A binder for the UPF0033 domain-containing protein from Pseudomonadota had to cover a mostly helical surface of mixed chemistry, where aliphatic side chains, a proline and a phenylalanine lay among charged and polar groups. The problem was to bury the greasy parts while accommodating their polar neighbors. All structures and binding effects described here were computed, and none has been tested experimentally.

Target sequence: MSDNEQDISVIGSSCPVPLIKLSQAVAEMAQGETLTITGDDPIFEVGVRDFCEANGHEILDVKVHAGGRIEIHIKV

The starting design, a 92-residue minibinder: SEEELRRRRRRKLRLFKFLTREIYEHLRRKAEETGDERYRRAFEVGDELYEEAEEASPDEVDELVEKFDRKLSRFYESFPFLREFIEVFRKQ

Structure prediction before any mutation:
Amino acid sequence: MSDNEQDISVIGSSCPVPLIKLSQAVAEMAQGETLTITGDDPIFEVGVRDFCEANGHEILDVKVHAGGRIEIHIKV
Amino acid sequence: SEEELRRRRRRKLRLFKFLTREIYEHLRRKAEETGDERYRRAFEVGDELYEEAEEASPDEVDELVEKFDRKLSRFYESFPFLREFIEVFRKQ
């Protein structure tokens, strides 16, 4: 089904690993599909926002959790 | 279609340039912060490769990925994320 959603955790990973993992996941996805990625690197959200801007993806939601964890929902 | 193939190559190049910049900056920072020779050597190779990525066209992306693989492979044991980076683009 084209509405398959992925949920990726990069908690505990630091730059540049979270963006490598995000790129790998996005490379396998069709336009319009969505994924959620969660990380706790201090520059994780900035990095994901830069990634989406550079690659033309839409951020649908950002949830801030305890311990510096940030959950980002992306449409490819 | 021909238009879709061109879009895929442009997308691939954008991802490749984006990750190359992120990795280049990471290696530069770690070399400066730690003084670790392994980071410094990887950064020096990355600096040359980053300039090539900045000037590449979509038609050149596959050749560039292969060149990066060859130039960076000696660092894969020290920095497994470099292998992961290259593999993102060799599977496309």

Binder helix 1 made most of the contacts. Its R11 hydrogen-bonded to the backbone of target V26, L15 rested on target F51, and F18 lay against target L19, D50, F51 and A54. Further along, binder L19, E22, I23 and H26 covered the target from C15 to S23, while helix 4 set F81 and F85 against target I20. Each mutant was compared with the parent, the best design up to that point.

Introduced into the parent, F18M and R29W produced a large predicted loss in binding. The mutant could not be placed confidently on the target. Binder F18 had filled a broad contact, whereas R29, also in helix 1, only grazed target C15. A flexible methionine may have been a poor substitute for the flat ring, though the tryptophan could have contributed.

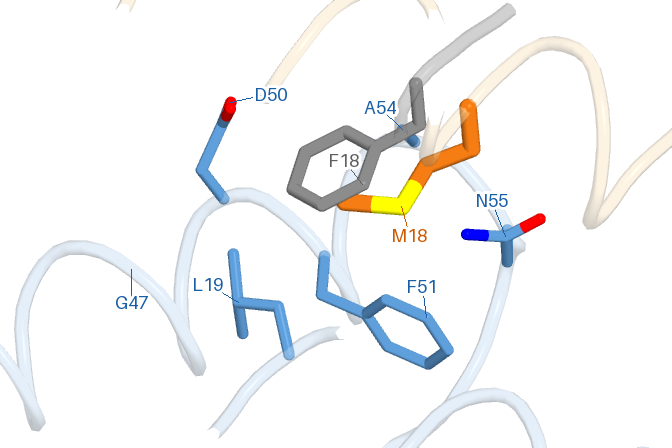
Binder F18M beside target L19, D50, F51 and A54, with the old side chain in gray, the new one in orange and target residues in blue. Here and below, any dashes link polar atoms that lie close in one sampled model; only those that persist from model to model count as bonds in the text.

For predicted binding, L19A with K91T was strongly detrimental, and no reliable pose emerged. Binder L19 had sat against target L19, I20 and S23, while the loop residue K91 had no lasting contact. Alanine probably left too little side chain to cover that hydrophobic patch.

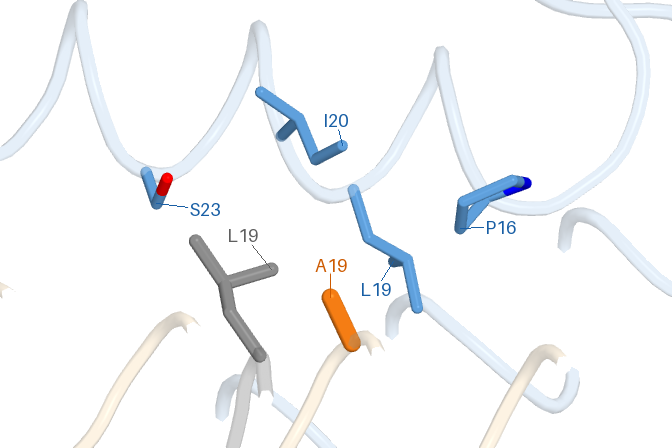
Binder L19A with target P16, L19, I20 and S23.

With R29L and E84R, modeled affinity was lowered relative to the parent. Binder E84 in helix 4 had formed a salt bridge with target K21. Arginine lay against target I20 and K21 but brought two positive charges together, a plausible cost. Leucine at binder position 29 also gave up the faint contact with target C15.

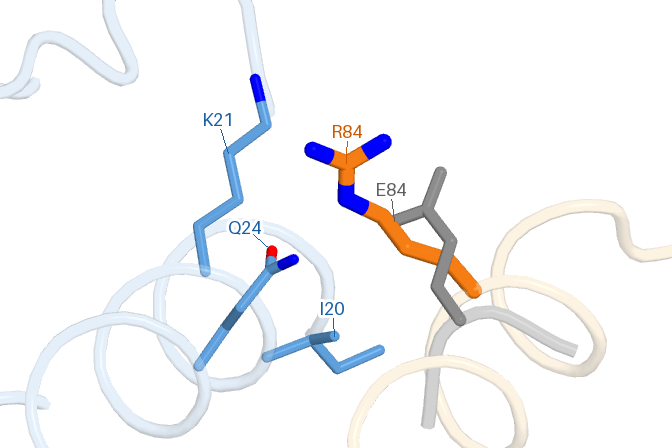
Binder E84R with target I20, K21 and Q24.

It seemed that I23W and Q92L left predicted affinity much lower. Binder W23 still met target P16, and the terminal L92 settled onto target A27, but binder F85 lost its contact with target I20. The bulky indole may have disturbed the seating of helix 4, although the replacements were not tested separately.

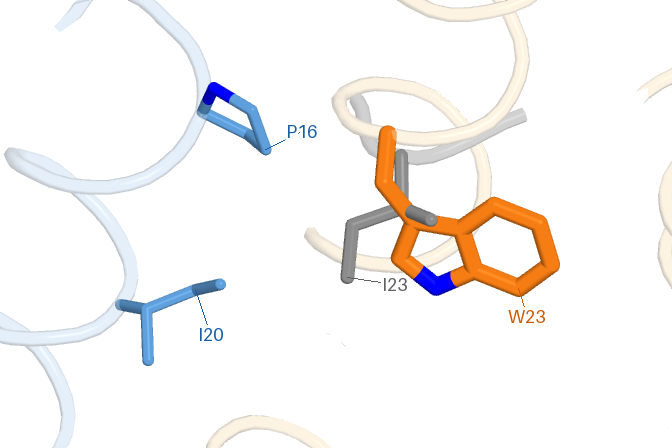
Binder I23W with target P16 and I20.

As a result of R11K and R40K, computed affinity was gained, and this mutant became the parent. Where arginine had bonded to the backbone of target V26, binder K11 reached the backbones of both V26 and M29 and also leaned on V26. Binder L15 picked up target A27. Position 40 in helix 2 made no sustained contact, so the likelier cause was the lysine at 11, whose compact ammonium group suits backbone carbonyls.

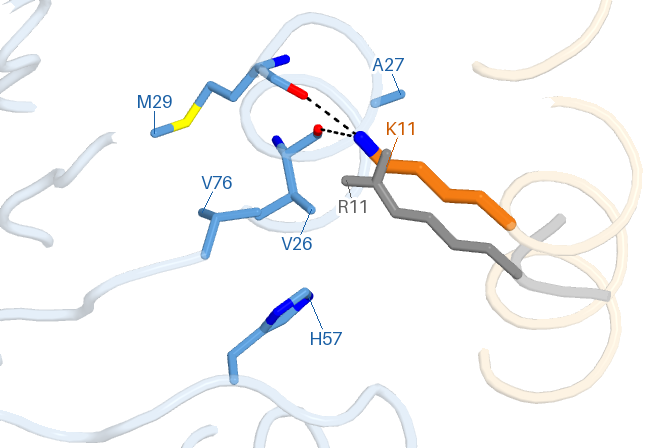
Binder R11K with target V26, A27 and M29.

In the model, R7A, F18L and L19F appeared to leave the binder far worse at binding, with no dependable pose. Binder R7 had not engaged the target, but F18 and L19 were central to helix 1's contacts. Exchanging them kept both positions hydrophobic, which suggested that shape mattered as well as greasiness.

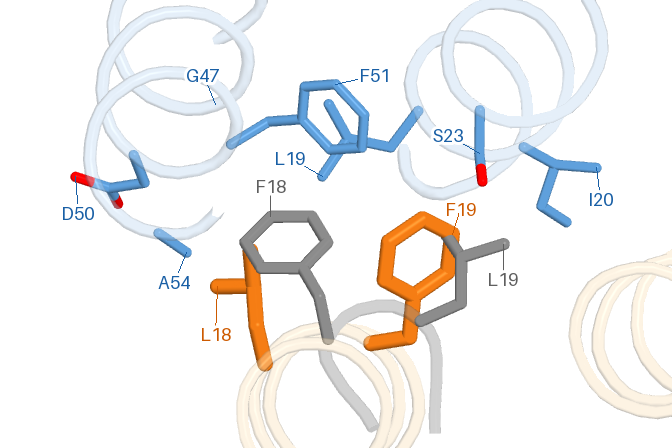
Binder F18L and L19F with target L19, I20, S23, D50, F51 and A54.

Placed in the parent, K11R and R29A produced a loss in predicted binding. The restored arginine kept none of lysine's contacts with target V26 and M29, and binder A29 no longer brushed target C15. This supported a preference for lysine at position 11, without excluding a cost from changing R29.

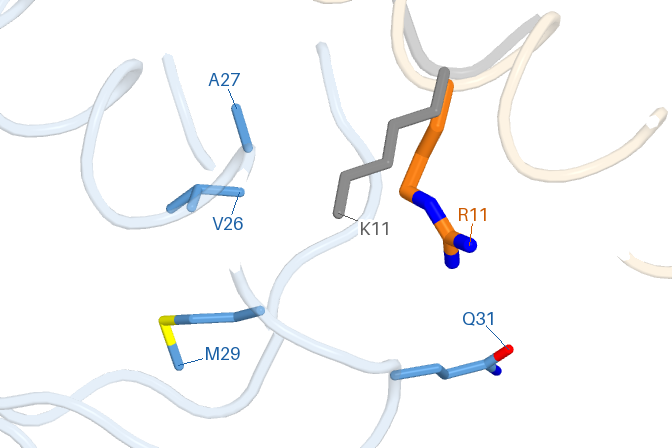
Binder K11R with target V26, A27, M29 and Q31.

For modeled binding, R9Q with E84L was beneficial, and both were carried forward. Binder L84 surrendered the salt bridge to target K21 and instead nestled against I20 and K21, while binder K11 added a contact with target A27. Position 9 in helix 1 stayed out of contact. An exposed salt bridge is often worth little in water, so covering I20 and the hydrocarbon stem of K21 may have been the better trade.

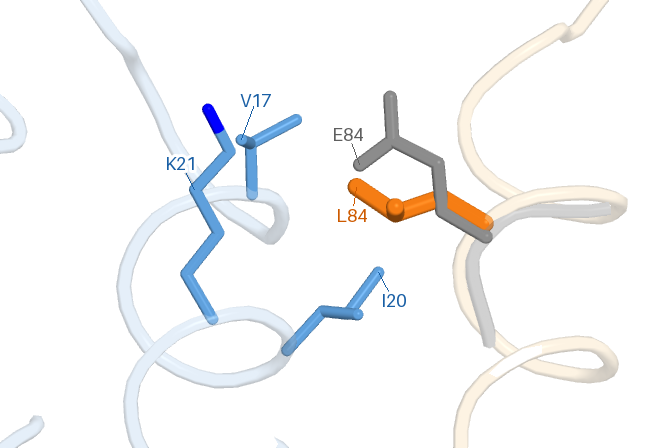
Binder E84L with target V17, I20 and K21.

Next came E22K, A53G and R74P, with which predicted affinity was neither appreciably raised nor lowered. Binder K22 kept the contact with target L19 and formed a salt bridge to target D50, as did binder R21. The other replacements lay away from the target in helices 2 and 3. Glycine and proline tend to destabilize helices and may have offset the charge pairing. The parent was retained.

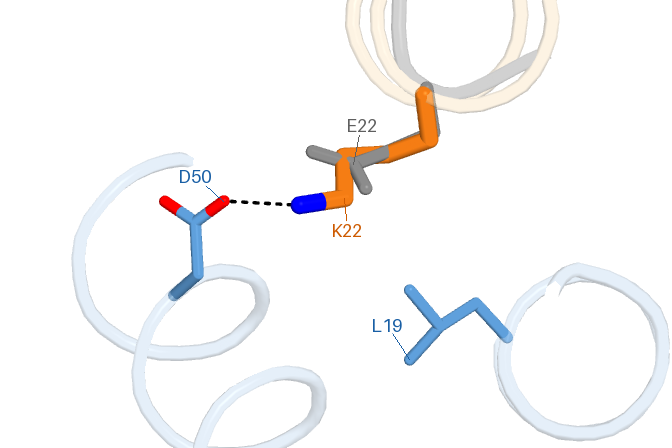
Binder E22K with target L19 and D50.

R38V, D59S and E77R seemed to leave computed affinity lower. These positions in binder helices 2 and 3 had no persistent target contact before or after, so the contacts did not explain the loss.

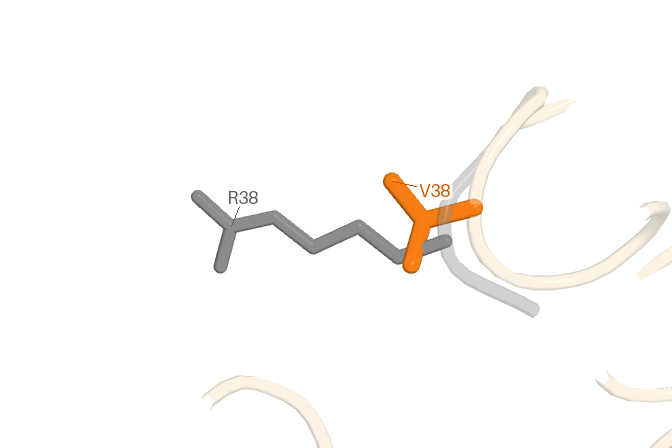
Binder R38V, with no target residue close enough to be drawn.

With R41E and E44R, predicted affinity was essentially neither gained nor lost, and the parent stood. The pair swapped two charges on binder helix 2, clear of the target, and preserved the net charge.

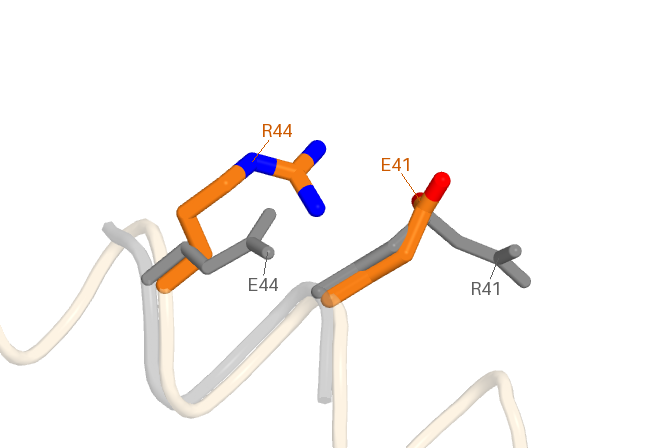
Binder R41E and E44R, with no target residue near enough to show.

In the model, L19V, I23R and L84I appeared to make the binder much worse at binding, and its position on the target became uncertain. All three original side chains had touched target I20, with binder I23 also covering P16. Arginine brought charge to that nonpolar patch, and the two beta-branched residues changed the packing shape. Any of them could have been responsible.

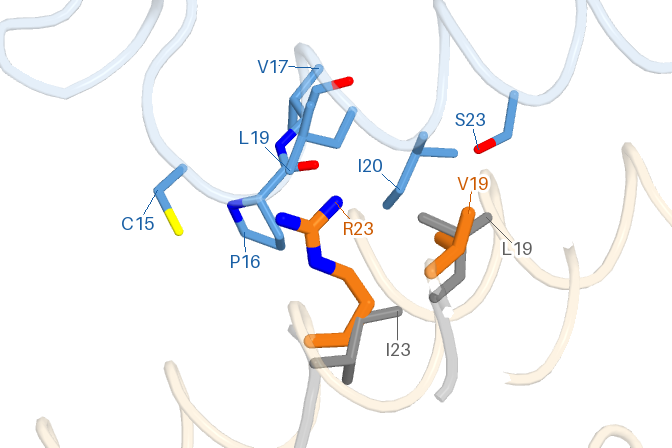
Binder I23R and L19V laid onto the parent's pose, with target P16, L19, I20 and S23.

Introducing K11M and L84K produced a large loss in predicted binding and left no credible pose. Methionine could not donate the hydrogen bonds that binder K11 had made to target V26 and M29. Lysine at 84 would have put a positive charge near target K21, as arginine had earlier. Both were plausible liabilities.

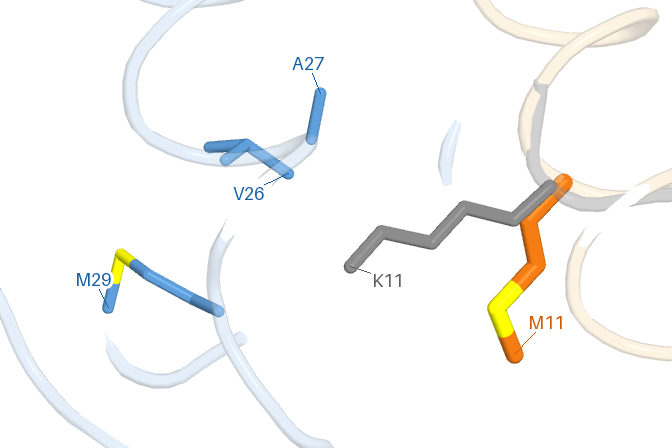
Binder K11M laid onto the parent's pose, with target V26, A27 and M29.

For computed binding, L15G, E22K and F85Y together were roughly neutral, and none was kept. Binder L15 had covered target V26, A27 and F51, whereas glycine merely skimmed N55, and binder K11 lost its contacts with V26 and A27. On the other hand, binder K22 paired with target D50, Y85 stayed on I20, and binder V88 and Q92 gained contacts with target S23 and A27. These gains and losses may have canceled.

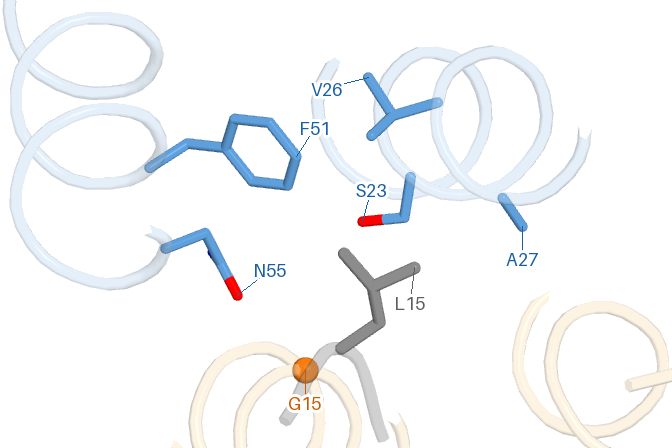
Binder L15G with target S23, V26, A27, F51 and N55.

With E22K, G46M and F75H, predicted affinity was raised, giving a new parent. Binder K22 again lay on target L19, and both it and R21 formed salt bridges to target D50, which the original glutamate would tend to repel. Positions 46 and 75, in helices 2 and 3, made no steady contact. Since E22K had appeared in two neutral mutants, its benefit evidently depended on its companions, and replacing a helical glycine with methionine may have helped the fold.

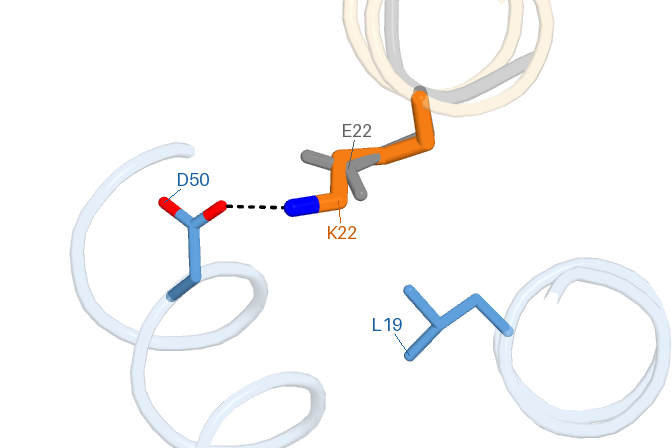
Binder E22K with target L19 and D50.

It seemed that K11D, L15P and Q92V left modeled affinity lower. Binder D11 lost the backbone hydrogen bonds, as expected of a carboxylate facing carbonyls. Binder P15 only grazed target S23 and N55, where leucine had covered S23, A27 and F51, and proline may also have distorted helix 1. Binder L19 lost target S23, and V92 lost glutamine's slight contacts with target A27 and E28.

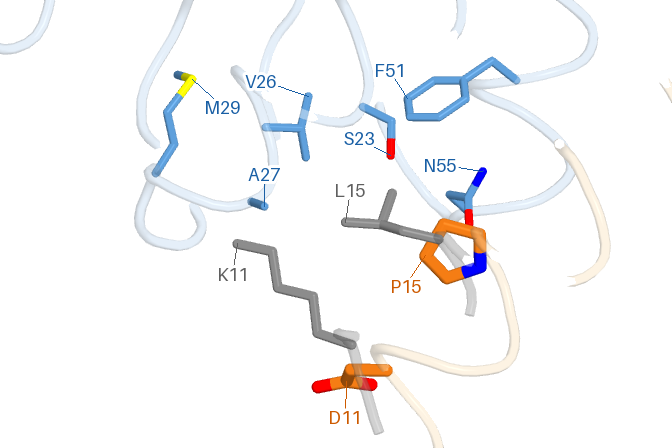
Binder L15P and K11D with target S23, V26, A27, M29, F51 and N55.

The best design was therefore the E22K, G46M and F75H mutant, which also carried R9Q, R11K, R40K and E84L. It had a confidently modeled interface and was predicted to bind far better than the starting design.

Its sequence: SEEELRRRQRKKLRLFKFLTRKIYEHLRRKAEETGDERYKRAFEVMDELYEEAEEASPDEVDELVEKFDRKLSRHYESFPFLRLFIEVFRKQ

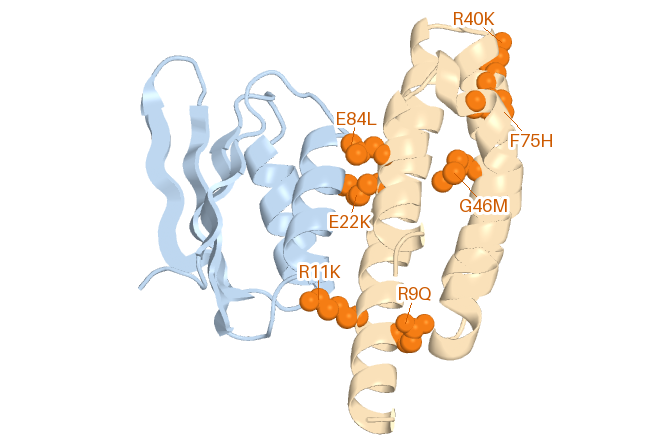
The final complex, with the target in pale blue, the binder in pale orange and side chains that differ from the start as orange spheres.

The predictions favored a closely fitted hydrophobic center: binder F18 against target L19, F51 and A54, leucine at 19 against target L19 and I20, and isoleucine at 23 on target P16. Binder L15 covered target F51, though its loss was tolerated in one combination, and H26 covered C15 and P16. From helix 4, the favored arrangement set aromatic rings at 81 and 85 and leucine at 84 around target I20. At the rim, it offered K11 to the backbone of target V26 and M29, and R21 and K22 to target D50.

The predictions disfavored mutants that resized or reshaped binder positions 18, 19 or 23, put positive charge at 84 beside target K21, or replaced the lysine at 11. Because every mutant combined several replacements, these preferences remained inferences.